# Editing a nanobody against a PIN domain protein

An arginine sits on a helix among a leucine and two acidic neighbours, offering both a long nonpolar stem and a charged tip. It belongs to the target, a PIN domain-containing protein from Burkholderiaceae.

Target sequence: MVVFDAGVLISLLTPRKTELHKRERLDFLVRTLRQARTKILIPTPALSELLVHAPDLADEFSRSSGFEVVPFDQRAAIECSLSIRTALSTGNKKGKQNAAWSKVKFDHQIVAIARSRLATCIYSDDTGLRNFARSIGLHAISTDELPEDPSRAQGQLDLDEQRS

Starting nanobody: ELQLVESGGGLVQAGGSLTVSCAASGDIFNFNYMGWSRQAPGKERELVAEIFYNGVTRYADTVKGRFTISRDNAKNTLYLQMNSLKPEDTAMYYCAARSILLDDDEGTHWGQGTQVTVSG

A model of the two together, with the target as the first chain:
């Protein structure tokens, strides 16, 4: 199982024109993960942020066999409380008040859901989230680290060979 | 479940214009990749244009500036407006749709195609 954060979901499903290169790498990743039968977890905090950008997707995830919406449940809340207490004891909330703290809490919720579901990896372009995940032994990968689709290098979509 | 039906193909003189359309029978949000491809006799199928959920578009260099892809979500319809047509644009034009949210085993859905023939 792997986790996609909000930024990766947005780049995948509603890319800006400047993000089309990220979208291509993420599409290849999704195809690779599905071929490996690896489920992609969508934490409910990341889902809410995606739906700000694409509200009409709210009902579509229930039809997916490759994507699973995962709630911030009691087990994840307990995991999150432990990681937040550690961050408070090390003074990580210095400088920035509510905005920085809200971001830290959000990242901790995403990572706590990933841990509670025994996810092996988080995909994120947020450096803070990746650094936090790695600090607790979770793999974290950015879109810049993803391989390009070999068929994309030929300047054509490989639509003919993707029929099943 | 999902069906794609192209229409609007035909014979047109060089320099002319033509609009092809693709009606989808399914939920359009299953289609994160919607686009047009074409296949001329003896050639491989090539991407012509694509449109994303948010309206961002991409075009093949051979049609950029002449072709416009658009989508009407209320009608579940994809359009390709082709202007300044050349004999080299003669091909079977296929609508394609793929939902990234559905299993890859359902694959890319293709229409049957609509023939565009540019004379002169």
């Amino acid at each position: 199982m792997v986790v996609f954060d909000a930024g990766v979901l947005i780049s995948l499903l509603t890319p800006r024109k400047t993000e089309l290169h990220k979208r291509e790498r993420l599409d290849f990743l999704v195809r690779t993960l599905r071929q490996a039968r690896t489920k992609i977890l969508i934490p409910t905090p990341a889902l809410s942020e995606l739906l700000v950008h694409a509200p009409d997707l709210a009902d579509e995830f229930s039809r997916s066999s490759g994507f699973e919406v995962v709630p911030f449940d009691q087990r994840a809340a307990i995991e999150c409380s432990l990681s937040i207490r550690t961050a408070l004891s090390t003074g990580n909330k210095k400088g920035k008040q509510n905005a920085a703290w809200s971001k830290v809490k959000f990242d901790h919720q995403i990572v706590a859901i990933a841990r509670s579901r025994l996810a092996t990896c988080i995909y994120s372009d947020d450096t803070g989230l990746r650094n936090f995940a790695r600090s607790i032994g979770l793999h974290a990968i950015s879109t810049d680290e993803l391989p390009e689709d070999p068929s994309r290098a030929q300047g054509q979509l490989d639509l003919d060979e993707q029929r099943s | 479940e999902l069906q794609l039906v192209e229409s609007g193909g035909g014979l047109v003189q060089a320099g002319g214009s033509l609009t092809v359309s693709c009606a989808a029978s399914g939920d359009i949000f299953n289609f994160n990749y919607m686009g047009w491809s074409r296949q001329a006799p003896g050639k491989e199928r090539e991407l012509v244009a694509e449109i994303f959920y948010n309206g961002v578009t991409r075009y093949a260099d051979t049609v950029k500036g002449r072709f416009t892809i658009s989508r009407d979500n209320a009608k579940n319809t994809l359009y390709l407006q082709m202007n300044s047509l050349k004999p080299e644009d003669t091909a079977m034009y296929y609508c394609a749709a793929r939902s990234i949210l559905l299993d890859d085993d359902e694959g890319t859905h293709w229409g049957q195609g609509t023939q565009v023939t540019v004379s002169g």

That arginine is target R23. Numbering runs sequentially along each chain and follows no antibody scheme. All structures and binding effects here are computed, not measured.

## F to T at position 29, V to P at position 56

Binder F29 in CDR1 rests on target D56, and V56 in CDR2 lies against target R16 and K17. Do these edits leave the target bound more firmly than the starting design does?

No, less firmly, by prediction, and the variant has no reliable pose. Lost aromatic packing or proline's restricted backbone could be responsible.

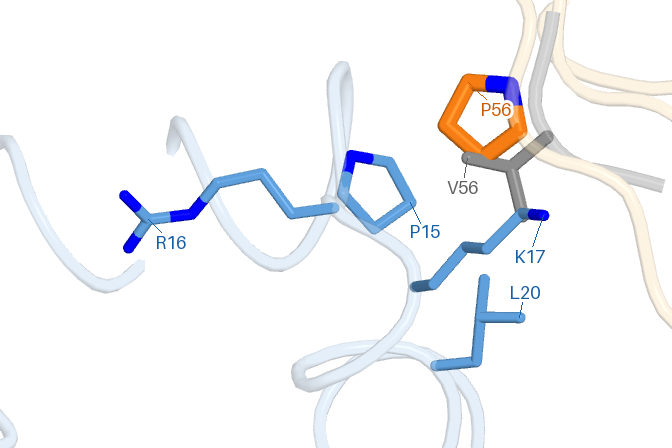
V to P at position 56 near target R16 and K17, with the old side chain gray, the new one orange and target residues blue. In every panel, a dashed line is a polar contact in that particular model; the discussion ignores those that don't recur across predictions.

## D to N at position 27, R to N at position 98

Binder D27 pairs with target R63 near target E60, while R98 in CDR3 pairs with target D27 near target R31. Is this variant a stronger or weaker binder than the running best?

Neither: it is predicted to be about on par, and is set aside. Both salt bridges vanish and the pose shifts. Each bridge comes with a nearby like charge, so losing attraction and repulsion together may even out.

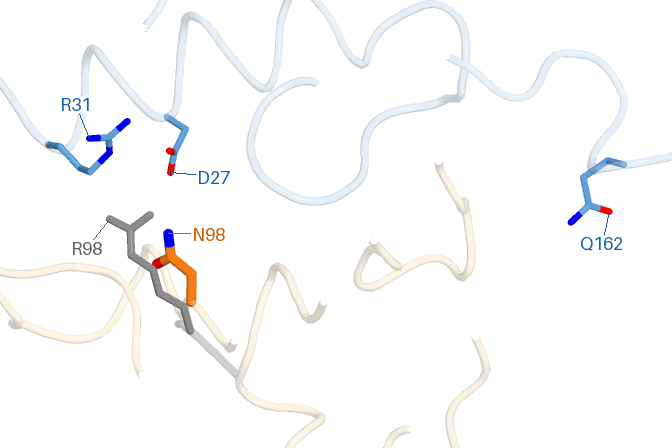
R to N at position 98, with target D27 and R31.

## Y to W at position 33, E to R at position 106

Binder Y33 in CDR1 grazes target R23, and E106 in CDR3 has no steady partner. If these edits are made, does binding suffer?

No, predicted binding improves, making this the running best. W33 still only grazes R23, while R106 reaches target Q162. The larger ring, the new contact or the changed charge might each contribute.

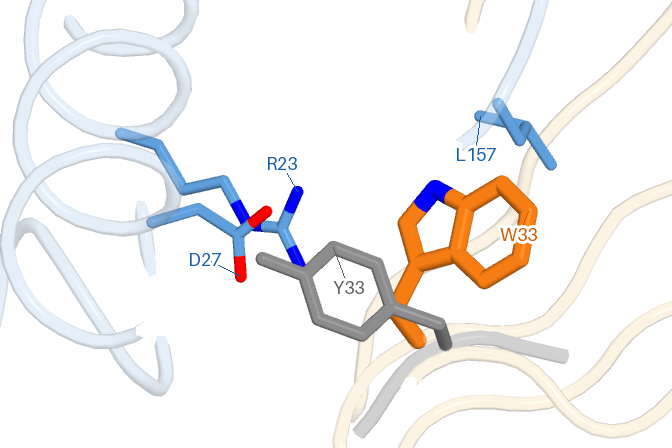
Y to W at position 33, with target R23, D27 and L157.

## F to Y at position 52, T to L at position 108

Binder F52 in CDR2 nestles against target P15, L20 and R23, and T108 in CDR3 hydrogen-bonds to the backbone of target D158. Would you expect a firmer hold from this variant?

The modelled hold is about as firm as before, so the running best stands. Y52 keeps the same partners, suggesting room for a hydroxyl, and L108 trades the hydrogen bond for contact with target L157.

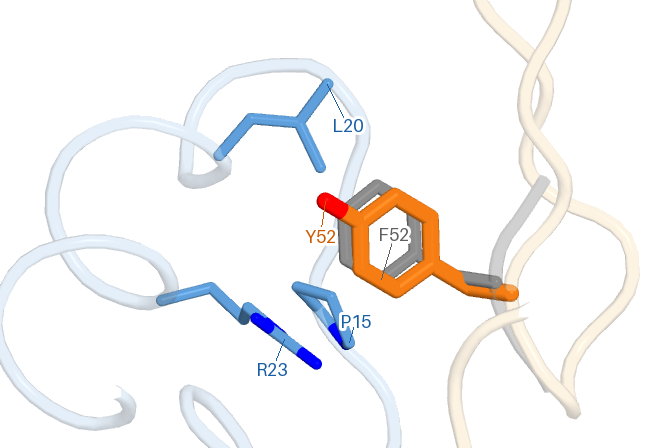
F to Y at position 52, with target P15, L20 and R23.

## R to I at position 58

Binder R58 in CDR2 lies along target L20 and forms a salt bridge with target E24, near the like charge of target R152. Is the variant stronger or weaker than the running best?

Far weaker, by prediction, with no dependable pose. Isoleucine is nonpolar and cannot pair with E24, so the salt bridge probably matters.

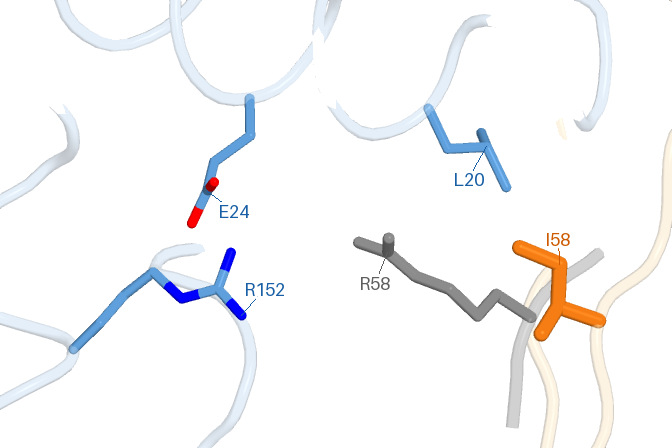
R to I at position 58, with target L20, E24 and R152.

## F to Y at position 52, R to N at position 58

Binder F52 and R58 both touch target L20, and R58 also pairs with target E24. Does binding suffer when both change?

Yes, computed binding suffers, and the pose is uncertain. Since tyrosine appears tolerated in the earlier pair, the likelier cause is asparagine, which lacks arginine's reach and charge.

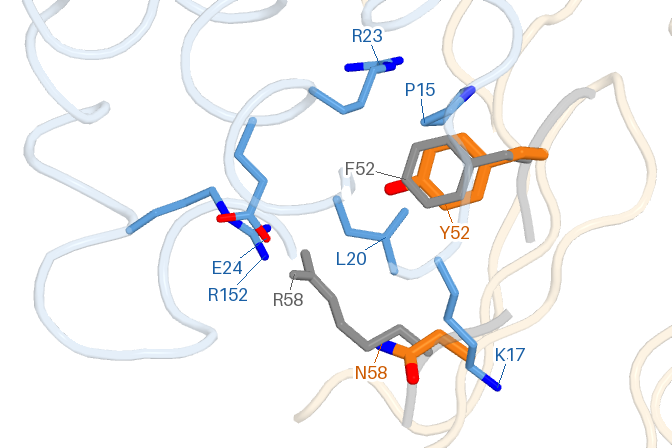
F to Y at position 52 and R to N at position 58, with target L20, R23 and E24.

## N to W at position 54, R to T at position 98

Binder N54 in CDR2 hydrogen-bonds to the backbone of target T14 and P15, and R98 pairs with target D27. Do these edits tighten the hold on the target?

No, the predicted hold is far looser, and no clear pose emerges. An earlier variant loses R98 without evident cost, which casts suspicion on bulky tryptophan displacing the backbone bonds, though neither edit is tested alone.

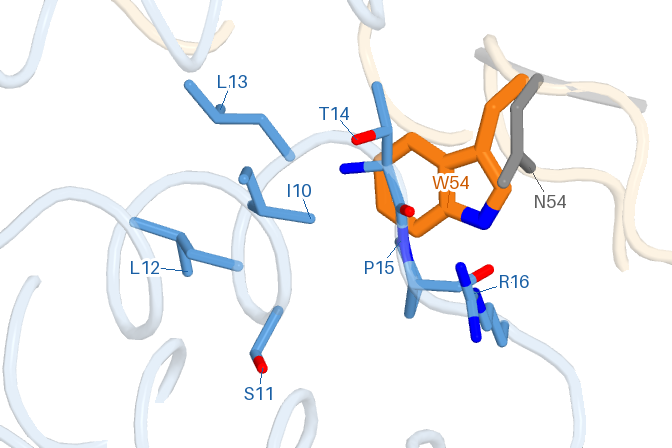
N to W at position 54, laid onto the earlier design's pose, with target T14 and P15.

## E to R at position 50

Binder E50 in CDR2 only brushes target R152. Does reversing its charge give a stronger or weaker binder?

A far weaker one is predicted, without a trustworthy pose. So slight a contact hardly explains this, but a long positive side chain near target R23 and R152 might bring crowding and repulsion.

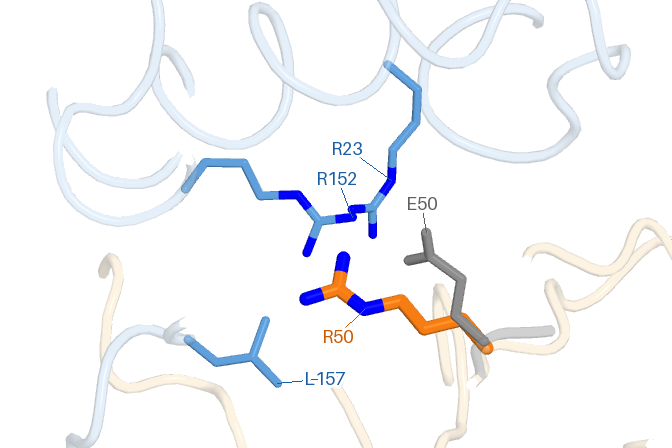
E to R at position 50, laid onto the earlier design's pose, with target R23 and R152.

## L to S at position 101

Binder L101 in CDR3 sits against target E60, F61 and F67, with a backbone hydrogen bond to target S64. If serine replaces it, does binding suffer?

Yes, it is expected to suffer, and the binder's placement becomes unclear. Small, polar serine probably cannot cover the two target rings.

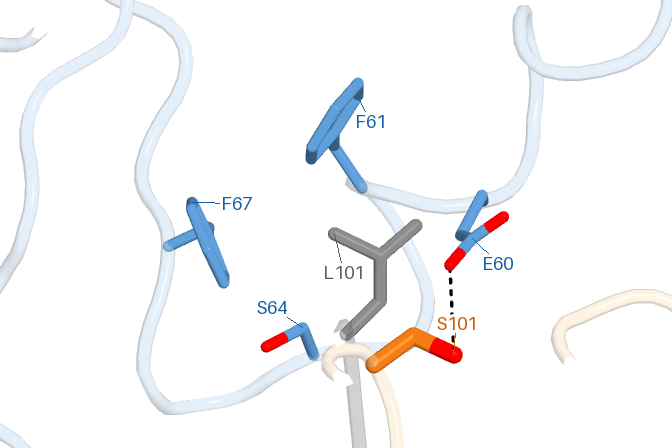
L to S at position 101, with target E60, F61, S64 and F67.

## F to L at position 52

The ring of binder F52 meets target P15, L20 and R23. Does leucine hold the target more firmly?

No, far less firmly in the prediction, which gives no settled pose. Being nonpolar seems insufficient here: a flat ring may fit better against the proline and arginine.

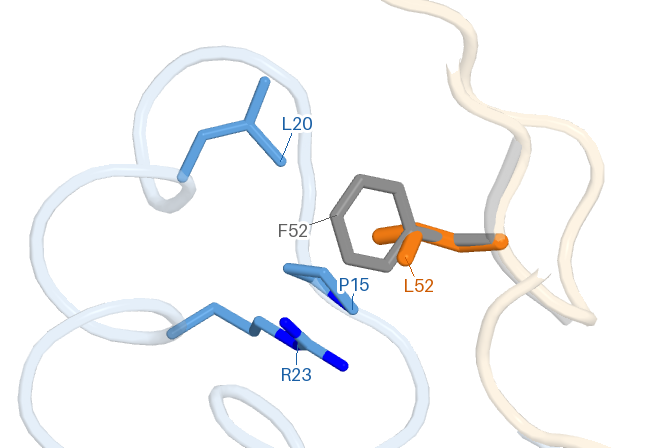
F to L at position 52, laid onto the earlier design's pose, with target P15, L20 and R23.

## N to D at position 32

Binder N32 in CDR1 touches target L13. Is the aspartate variant stronger or weaker than the running best?

Far stronger, as modelled, and it becomes the running best. D32 keeps the L13 contact and adds a salt bridge to target R23, while binder N30 gains hydrogen bonds to target D56 and E60. Adding a complementary charge with almost no change in shape likely explains the gain.

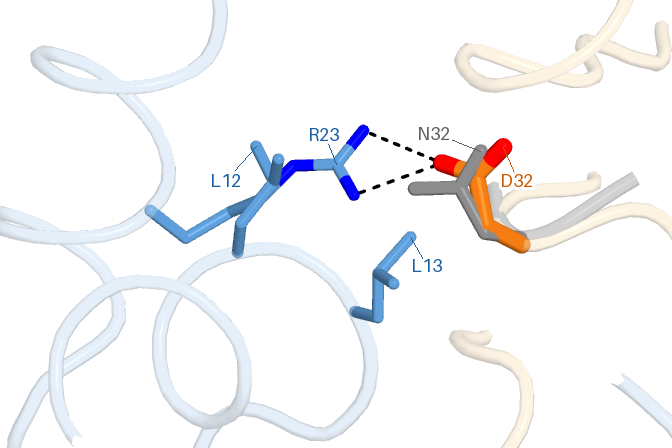
N to D at position 32, with target L12, L13 and R23.

## L to F at position 101

Binder L101 now contacts target L13, F61 and F67. Does binding suffer with a larger side chain?

No, predicted binding improves, and the edit is carried forward. F101 keeps those partners and the backbone bond to target S64, and also presses against target L57, E60 and S64. Together with the serine result, this suggests a hydrophobic patch that rewards fuller coverage.

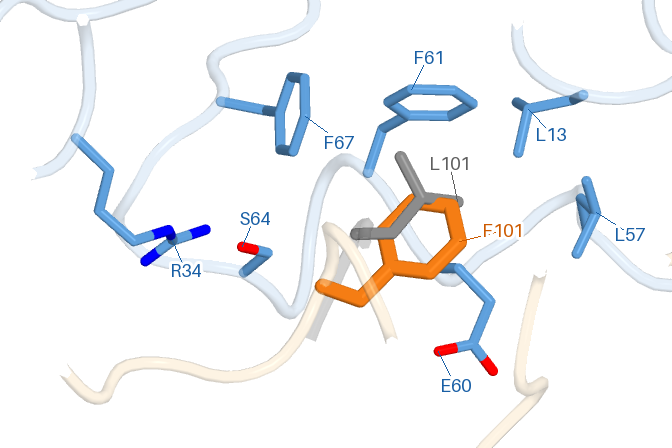
L to F at position 101, with target L13, L57, F61 and F67.

## W to P at position 33, T to N at position 108

Binder W33 now rests on target L157, while T108 skims target D158 and E161. Is the target bound more firmly after these edits?

No, computed binding is far weaker. P33 only grazes target R23, N108 has no steady partner, and the pose shifts, breaking binder D32's salt bridge to R23. Proline may distort CDR1, although the pair leaves the blame unresolved.

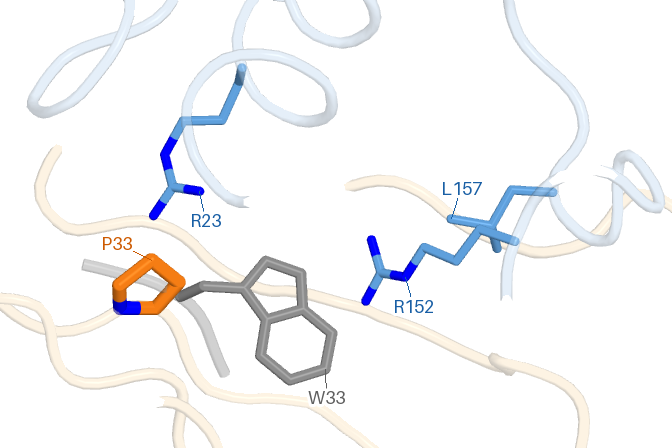
W to P at position 33, with target R23, R152 and L157.

## F to W at position 52

Binder F52 still lies against target P15, L20 and R23. Does a larger ring make a stronger or weaker binder?

Weaker, by prediction. W52 touches the same residues, so the contacts do not explain the loss; its bulk may fit less comfortably.

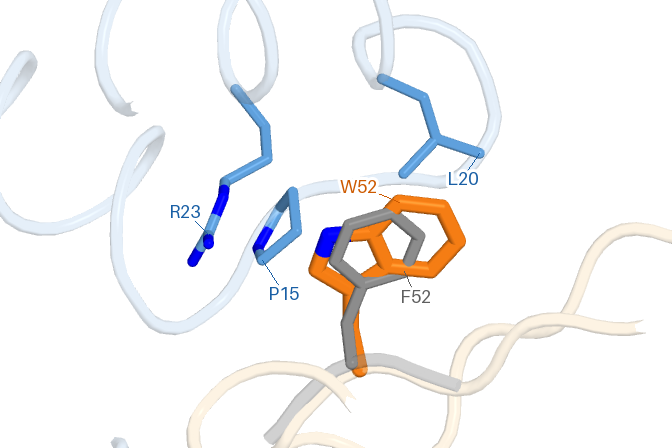
F to W at position 52, with target P15, L20 and R23.

## N to R at position 30, T to L at position 108

Binder N30 in CDR1 touches target L57 and hydrogen-bonds to target E60, while T108 skims target D158 and E161. If both change, does binding suffer?

No, modelled binding improves, and both edits are kept. R30 lies against E60, L108 just reaches D158, and binder F29 regains contact with target D56. Positive charge near these acids may help, but no variant isolates R30.

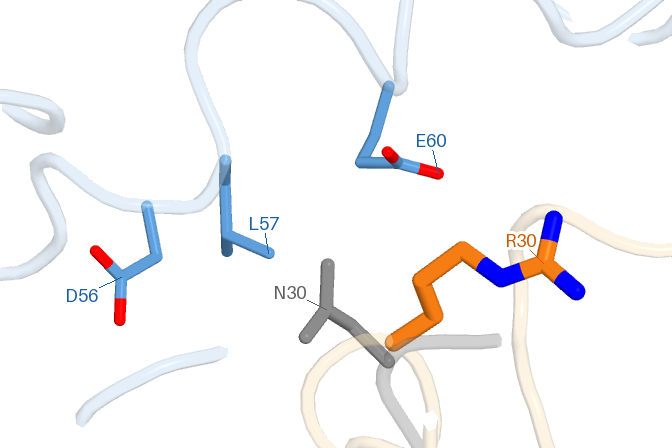
N to R at position 30, with target D56, L57 and E60.

## What this target wants

This last variant is the overall best, predicted to bind far better than the start. It carries the new residues R30, D32, W33, F101, R106 and L108.

Final sequence: ELQLVESGGGLVQAGGSLTVSCAASGDIFRFDWMGWSRQAPGKERELVAEIFYNGVTRYADTVKGRFTISRDNAKNTLYLQMNSLKPEDTAMYYCAARSIFLDDDRGLHWGQGTQVTVSG

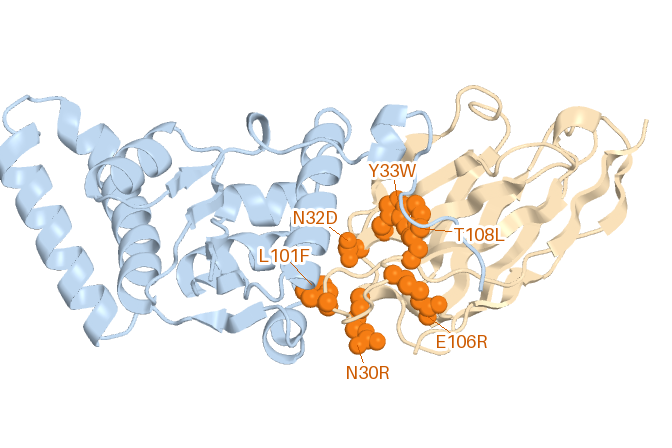
The final complex, with the target pale blue, the binder pale orange and side chains that differ from the start as orange spheres.

The predictions favor complementary charges along the target's R23 helix: binder D32 for target R23, and binder R58 for target E24. They also favor phenylalanine at binder position 101, against target L13, F61 and F67, and phenylalanine or perhaps tyrosine at position 52, against target P15, L20 and R23. Binder E50, which ends up paired with target R152, appears worth keeping, as does N54, less certainly, for its backbone bonds. R30, W33, R106 and L108 have support only from paired edits.

The predictions disfavor leucine or tryptophan at binder position 52, isoleucine or asparagine at 58, arginine at 50 and serine at 101. Proline at 33 or 56 and tryptophan at 54 also look risky, though each appears only alongside another edit.